# Substitutions in a minibinder against a Flavobacterium DUF4365 protein

The target is a DUF4365 domain-containing protein from Flavobacterium, possibly a single domain of it.

Target sequence: MTNRNPNIKTEFQGVRFVQGVVQDNHSIFQNLSRENDQGNDCYIEFVRNGLATNYGIFVQIKSGDSYKDSLGYKFTADKAHLEYWNQGLNLTVGIVFDPEIKKAFWVDVTSYLTSRPDIFTQSYHTIRVDKANEFSEATFPAFIEYCFSFRQLFSSYEKFGRALEWFANIDNSSMDILDKVST

Starting minibinder, 90 residues in four helices: SNDEDLSSYERIFAEFLKKKKEEALKLLLEWQKKKGTVSTEEIIDVLDKTFDAIRFSPAEELEENLREAIKDVKDKDFLLAIRDVFKKFQ

Modelled complex:
Amino acid sequence: MTNRNPNIKTEFQGVRFVQGVVQDNHSIFQNLSRENDQGNDCYIEFVRNGLATNYGIFVQIKSGDSYKDSLGYKFTADKAHLEYWNQGLNLTVGIVFDPEIKKAFWVDVTSYLTSRPDIFTQSYHTIRVDKANEFSEATFPAFIEYCFSFRQLFSSYEKFGRALEWFANIDNSSMDILDKVST
Amino acid sequence: SNDEDLSSYERIFAEFLKKKKEEALKLLLEWQKKKGTVSTEEIIDVLDKTFDAIRFSPAEELEENLREAIKDVKDKDFLLAIRDVFKKFQ
Repeated sequence: MTNRNPNIKTEFQGVRFVQGVVQDNHSIFQNLSRENDQGNDCYIEFVRNGLATNYGIFVQIKSGDSYKDSLGYKFTADKAHLEYWNQGLNLTVGIVFDPEIKKAFWVDVTSYLTSRPDIFTQSYHTIRVDKANEFSEATFPAFIEYCFSFRQLFSSYEKFGRALEWFANIDNSSMDILDKVST
Repeated sequence: SNDEDLSSYERIFAEFLKKKKEEALKLLLEWQKKKGTVSTEEIIDVLDKTFDAIRFSPAEELEENLREAIKDVKDKDFLLAIRDVFKKFQ
């Protein structure tokens, strides 16, 4: 691999680190990068309490010193990727790997994009990554529980939709409300 | 740990409901100016109970708790105004 792009080596280090964390916790790592040539997409399927869950998340891995500055870690993506993730039904997580200290840190991209519809006018956007969100063998169990809590949000929106439909029909005989009759 | 998990998704849904409740309050206050039949205090109380039912009810108890939230409403035009607000959210 003489005279290769040095970023390729750093990217492999990040992917290997993430894969190692996932596999050391007995979950499933699937590399999906072929169809998305930039930024290496992968899929993590969770094994929880020794049982395959058939639930997983999409992950984008950024590796290298360009994803760190004096304010901390940063997850940078172009508009096309941000729009793609914002349209998906799955949780998408960004991971920044720091090759100097050989540690990784994660951010919930899906929740960020939901809270920040204003950014889609930009060609690129930077999401700050909190150092408290370490992605490691030790923190992976808590990471699983976080990702499963996101499934709960989806059912909460479904519940809101049911309430809308219930109220939309409130004026009809389908409402058994004792105090509605002025007789 | 537990607080982080709960606050993440719960915070998103709670903020979503807060925005919807504020929109509903605005619309019902506009309705109130035209009708004048229901106090602001009653409008707020019914909205608080309704959105708490949406936020906190298990799926199988949702309709019962929505009925409970409006059980003391005696003004039919107010119920129809609430219906019309919720139709706009669809």

The site is mostly helical. Target Leu153, Tyr157, Phe160, Trp166 and Phe167 offer hydrophobic surface, alongside polar Ser149, Gln152, Lys159 and Arg162. All structures and effects on binding here are computed, so they are plausible guesses rather than measurements.

## Round 1

Ile44Glu/Leu66Val/Arg67Met is predicted to be neutral, and the start remains the running best. In binder helix 3, the shorter Val66 loses target Ala163 but keeps Trp166 and Phe167, while binder Met67 keeps Trp166 and adds Ile177. Hydrophobic coverage seems preserved. Binder position 44 has no lasting contact either way.

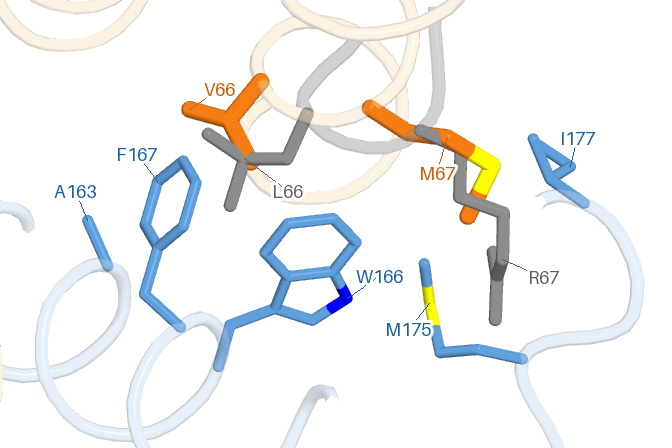
Arg67Met and Leu66Val, with old side chains in gray and new ones in orange, beside target Ala163, Trp166, Phe167 and Ile177 in blue. In every panel, a dashed line is a polar contact in that particular model; the discussion ignores those that don't recur across predictions.

## Round 2

Phe16Tyr/Phe51Trp/Leu66Glu/Asp72Leu is expected to reduce affinity greatly and is dropped. The variant has no reliable bound structure. Placing Glu66's charge against target Trp166 and Phe167 is a plausible cause, though the other substitutions may contribute.

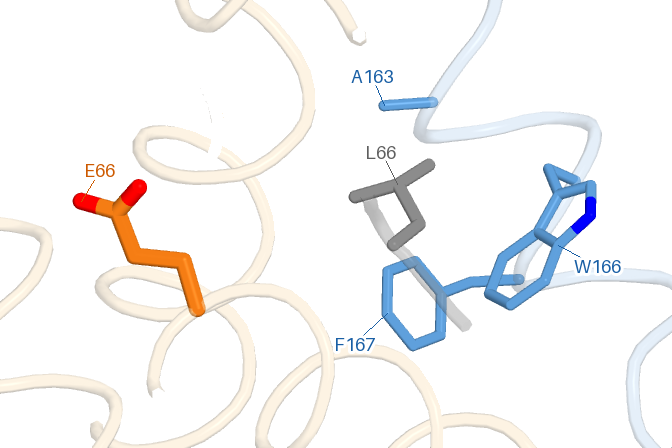
Leu66Glu, overlaid on the earlier pose, with target Ala163, Trp166 and Phe167.

## Round 3

Ser57Ala/Glu63Asp/Ile70Thr/Arg83Lys leaves computed binding about level and is not kept. In binder helix 4, Lys83 trades arginine's salt bridge to target Asp171 for hydrogen bonds to the backbone of Ala168 and Ile170. Binder Thr70 loses target Trp166 and Ile177, while binder Asp63 gains a salt bridge to Arg162. Gains and losses may cancel.

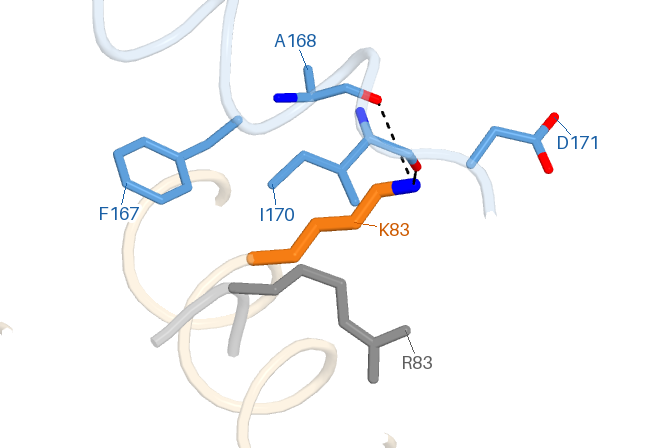
Arg83Lys with target Phe167, Ala168, Ile170 and Asp171.

## Round 4

Phe13Ser/Leu66Met/Phe86Met is predicted to be deleterious and is dropped. In binder helix 1, Ser13 hydrogen-bonds to target Ser156 but gives up the ring's packing against Tyr157 and Phe160. Binder Met66 loses target Phe167, while Met86 keeps its partners. Poorer coverage of the target's aromatics is the likely cost.

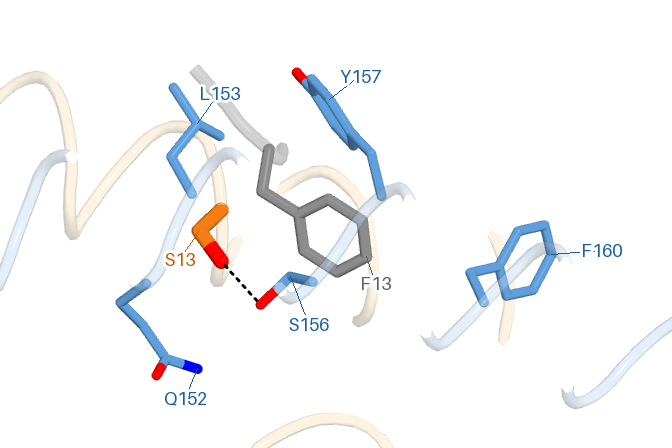
Phe13Ser with target Leu153, Ser156, Tyr157 and Phe160.

## Round 5

With Leu66His/Ile70Gln/Leu80Gln/Lys87Arg, computed binding goes down sharply, so the start stands. The variant cannot be placed with confidence. Binder Leu66 and Ile70 both cover target Trp166 and Phe167, and polar replacements presumably suit those rings poorly.

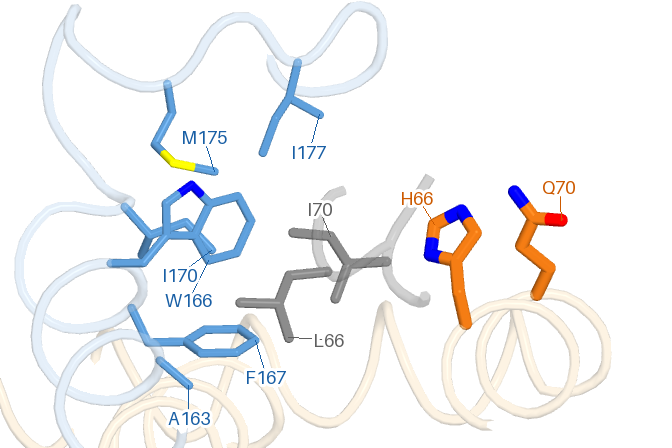
Leu66His and Ile70Gln, overlaid on the earlier pose, with target Trp166, Phe167 and Ile177.

## Round 6

Asp5Ala/Ser8Lys/Phe16Asn/Leu62Gly is predicted to be very harmful and is discarded. No dependable complex emerges, leaving only the old contacts as clues. Asn16 removes a binder ring from target Tyr157 and Phe160. Gly62 removes packing against target Lys159 and Arg162 and may loosen binder helix 3.

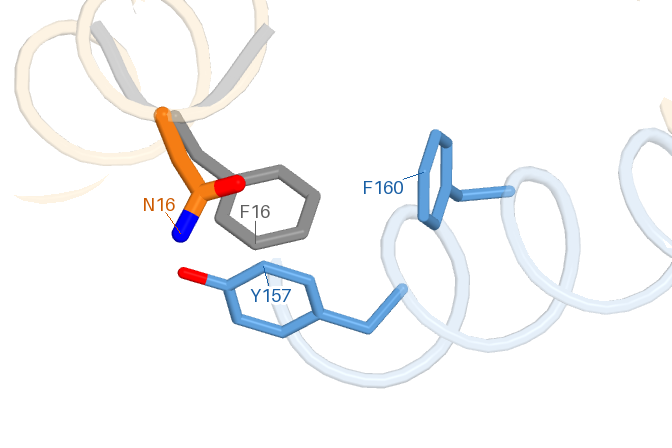
Phe16Asn, overlaid on the earlier pose, with target Tyr157 and Phe160.

## Round 7

Tyr9Ser/Ile12Leu/Phe86Leu is expected to enhance affinity greatly and becomes the running best. Where binder Tyr9 only packs, Ser9 makes a backbone-to-backbone hydrogen bond with target Ser149 and further bonds to the backbone of Ser149 and Gln152. Its neighbor Ser8 also bonds to Ser149. The small side chain probably lets helix 1 approach more closely.

Binder Leu12 keeps target Ser111 and Leu153 and adds Thr114 and Phe150, while binder Leu86 keeps Phe167 but loses Leu164. The new contacts cluster on helix 1, though no single substitution can be credited.

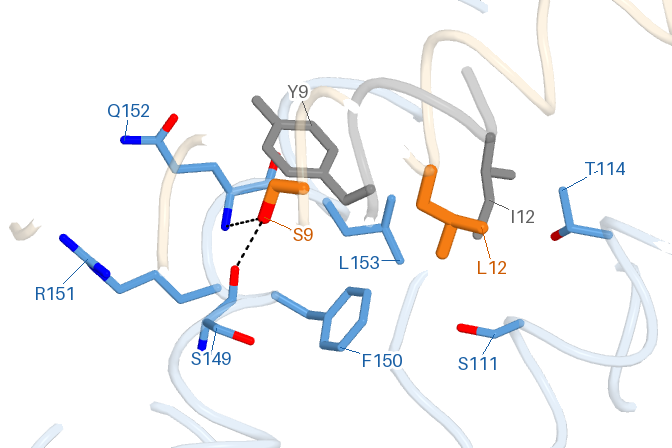
Tyr9Ser and Ile12Leu with target Ser111, Thr114, Ser149, Phe150, Gln152 and Leu153.

## Round 8

Asp5Trp/Leu12Ser/Leu79Ile is predicted to be strongly deleterious and is dropped. Binder Ser12 loses leucine's packing, and Trp5 leaves target Ser149 and a salt bridge with Arg151 for Val107 and Tyr112. The pose shifts and binder Ser8 loses its hydrogen bond, suggesting that helix 1 is unseated.

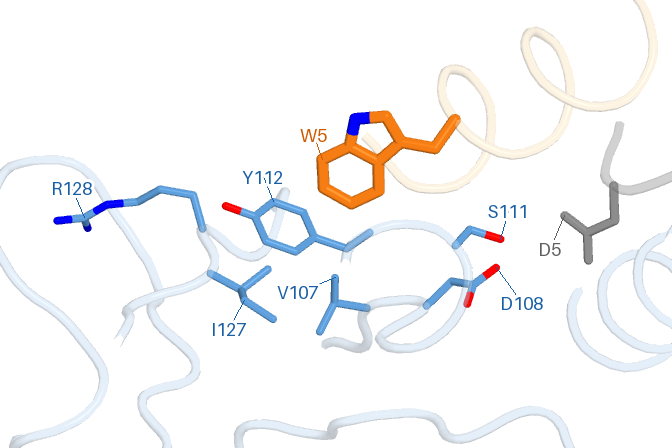
Asp5Trp, with the old binder overlaid on the new pose, beside target Val107 and Tyr112.

## Round 9

Computed binding goes down with Arg55Tyr/Arg67Ser/Lys71Leu/Phe89Gln, which is set aside. Binder Ser67 seems too short to replace arginine against target Trp166 and Lys180. Binder Gln89 only grazes Phe160 and Leu164, which phenylalanine covers. A faint new contact from binder Leu71 to Val181 apparently cannot compensate.

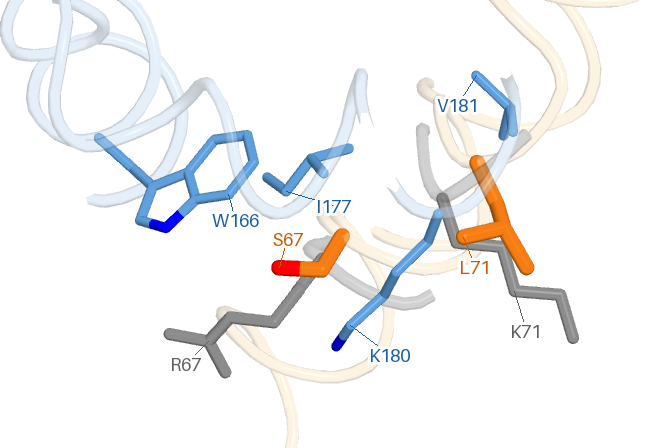
Arg67Ser and Lys71Leu with target Trp166, Lys180 and Val181.

## Round 10

Leu6Asp/Ser9Leu/Ala59Glu/Arg83Lys is expected to reduce affinity substantially and is not kept. Binder Leu9 lies against target Ser149, Phe150 and Leu153, but the hydrogen bonds from positions 8 and 9 vanish, and binder Asp6 loses Gln152. These losses seem to outweigh a new salt bridge from binder Glu59 to Arg162.

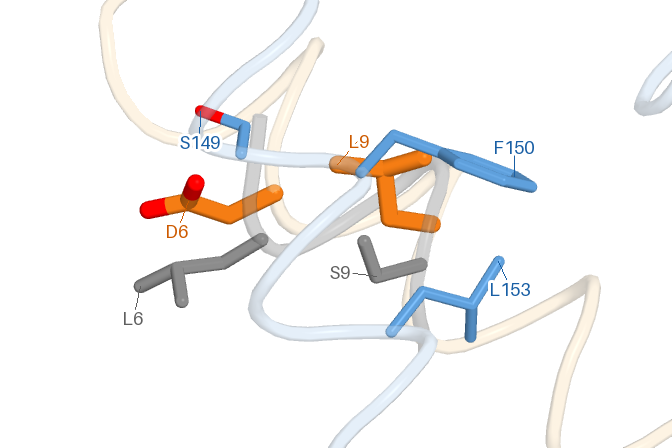
Ser9Leu and Leu6Asp, with the old binder overlaid on the new pose, beside target Ser149, Phe150 and Leu153.

## Round 11

Glu4Asp/Ile54Val/Arg55Leu is predicted to be harmless, leaving the running best unchanged. In binder helix 2, positions 54 and 55 hydrogen-bond to target Lys159 through their backbone, which may explain the tolerance. Val54 loses target Ala163 but retains Phe160, and binder position 4 is peripheral.

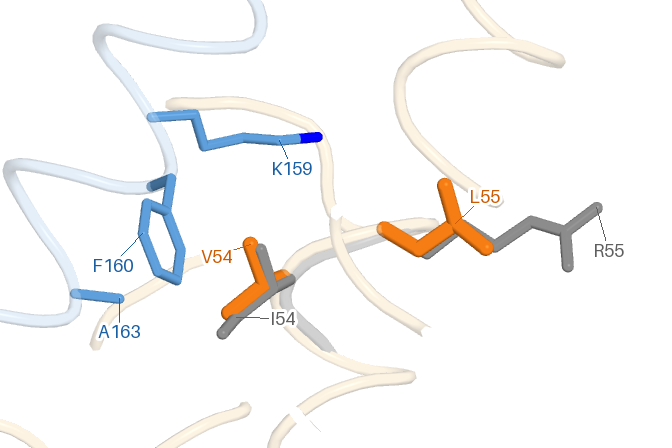
Ile54Val and Arg55Leu with target Lys159, Phe160 and Ala163.

## Round 12

Leu12Tyr/Phe13Trp/Gln90Ile sends computed binding far down and is dropped. Both larger rings find partners, and binder Tyr12 hydrogen-bonds to target Tyr157. However, binder Asp5, Leu6 and Ser8 lose interactions with target Ser149 or Gln152. The added bulk may pry the start of helix 1 away.

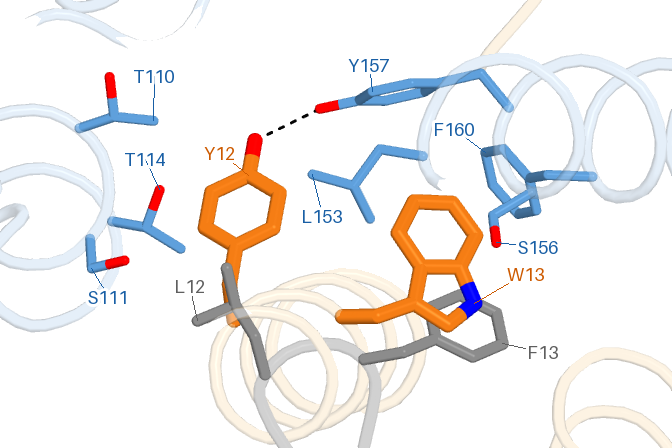
Leu12Tyr and Phe13Trp with target Thr110, Thr114, Leu153, Tyr157 and Phe160.

## Round 13

Ser8Asp/Ser9Leu/Ile82Met/Arg83Lys is predicted to be very harmful and is discarded. Binder Asp8 disengages from target Ser149 and Phe150, and Leu9 again replaces hydrogen bonding with packing alone. Binder Met82 keeps target Phe167 and Lys83 is tolerated in round 3, so suspicion falls on the lost serines.

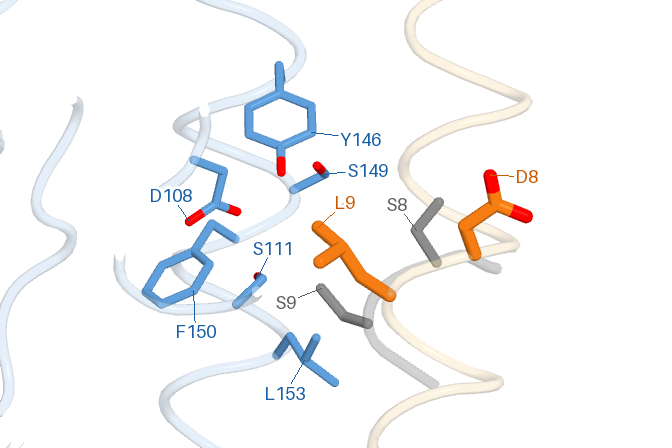
Ser9Leu and Ser8Asp, with the old binder overlaid on the new pose, beside target Ser149, Phe150 and Leu153.

## Round 14

Phe56Val/Ala59Ile/Lys71Arg is predicted to be neutral and is not carried forward. At the start of binder helix 3, Ile59 exchanges a backbone hydrogen bond to target Arg162 for packing against Lys159 and Arg162, apparently an even trade. The other two positions make little or no contact.

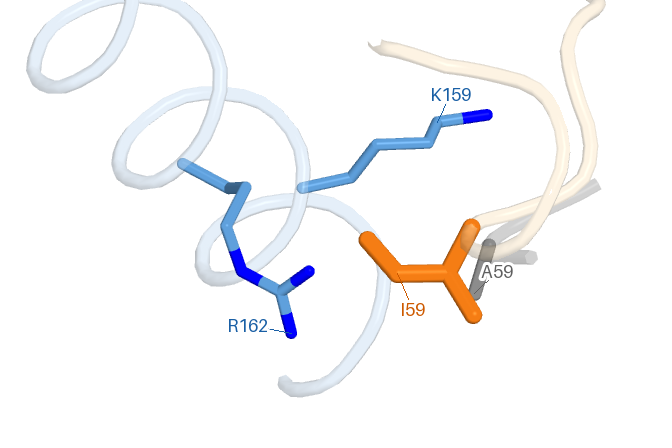
Ala59Ile with target Lys159 and Arg162.

## Round 15

Ser1Gln/Ser9Gln/Glu63Lys/Arg67Phe is expected to reduce affinity greatly and is dropped. Although polar, binder Gln9 makes none of serine's bonds to the target backbone, suggesting that size matters here. Binder Phe67 adds target Ile177, while binder Lys63 keeps Trp166 but may be repelled by nearby Arg162.

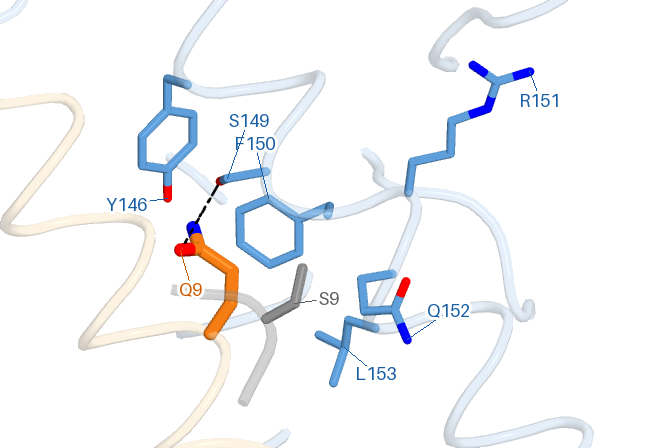
Ser9Gln with target Ser149, Phe150 and Gln152.

## Round 16

Leu6Ala/Lys19Gly/Thr50Ile/Leu66Val is predicted to be beneficial and becomes the running best. Binder Ile50 meets target Phe167 as threonine does, but with a fully nonpolar side chain. Binder Val66 keeps Trp166 and swaps Ala163 for Phe167, and binder Glu63 gains a salt bridge to Arg162.

Binder Ala6 and Gly19 give up target Gln152 and Pro117, respectively. Better burial of Phe167 may outweigh this, but the substitutions are not separated, and Val66 also appears in the neutral round 1.

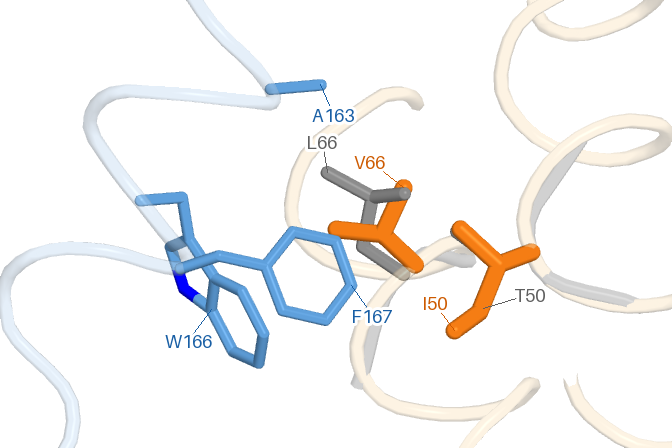
Leu66Val and Thr50Ile with target Ala163, Trp166 and Phe167.

## Round 17

With Ser9Tyr/Leu12Ile/Glu15Asn/Arg83Lys, computed binding goes down steeply, and the running best stands. The pose shifts. Binder Tyr9 bonds to target Gln152 but loses the backbone network, binder Ile12 retains only Ser111, and binder Asn15 leaves Thr114 and Ser115. This partial reversal of round 7 supports a role for positions 9 and 12.

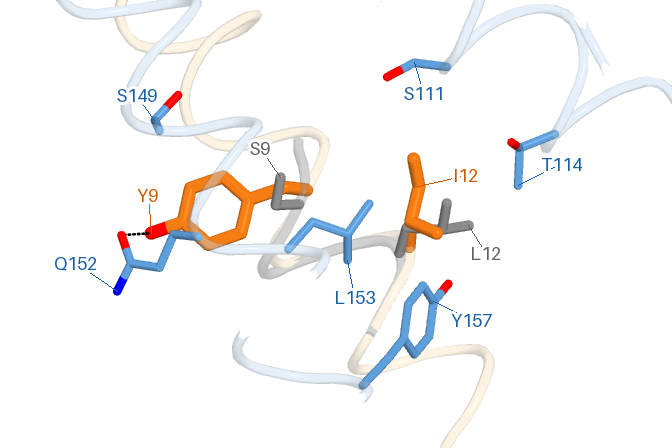
Ser9Tyr and Leu12Ile, with the old binder overlaid on the new pose, beside target Ser111, Thr114, Ser149 and Gln152.

## The final design and what the target wants

The overall best comes from round 16 and is predicted to bind far better than the start, through a confidently modelled interface. It carries Leu6Ala/Tyr9Ser/Ile12Leu/Lys19Gly/Thr50Ile/Leu66Val/Phe86Leu.

Final sequence: SNDEDASSSERLFAEFLKGKKEEALKLLLEWQKKKGTVSTEEIIDVLDKIFDAIRFSPAEELEENVREAIKDVKDKDFLLAIRDVLKKFQ

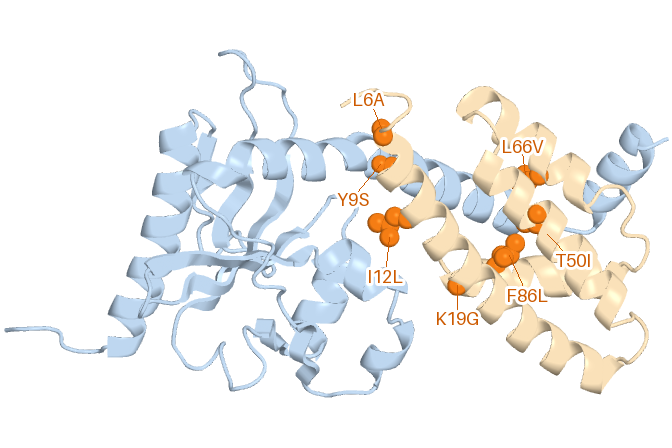
The final complex, with the target in pale blue, the binder in pale orange and side chains that differ from the start as orange spheres.

On binder helix 1, the predictions favor serines at positions 8 and 9 for hydrogen bonding around target Ser149, leucine at 12 against Phe150 and Leu153, and phenylalanines at 13 and 16 against Tyr157 and Phe160. Around target Trp166 and Phe167, they favor aliphatic binder residues at 50, 66, 70, 82 and 86, with a long side chain at 67. Binder Phe89 covers target Phe160 and Leu164. Binder positions 55, 57 and 59 bond through their backbone and appear more permissive.

Since every round combines substitutions, single-position rules remain inferences. The predictions disfavor larger residues at binder position 9, serine or tyrosine at 12, small polar replacements at 13 and 16, and charged or polar side chains at 66.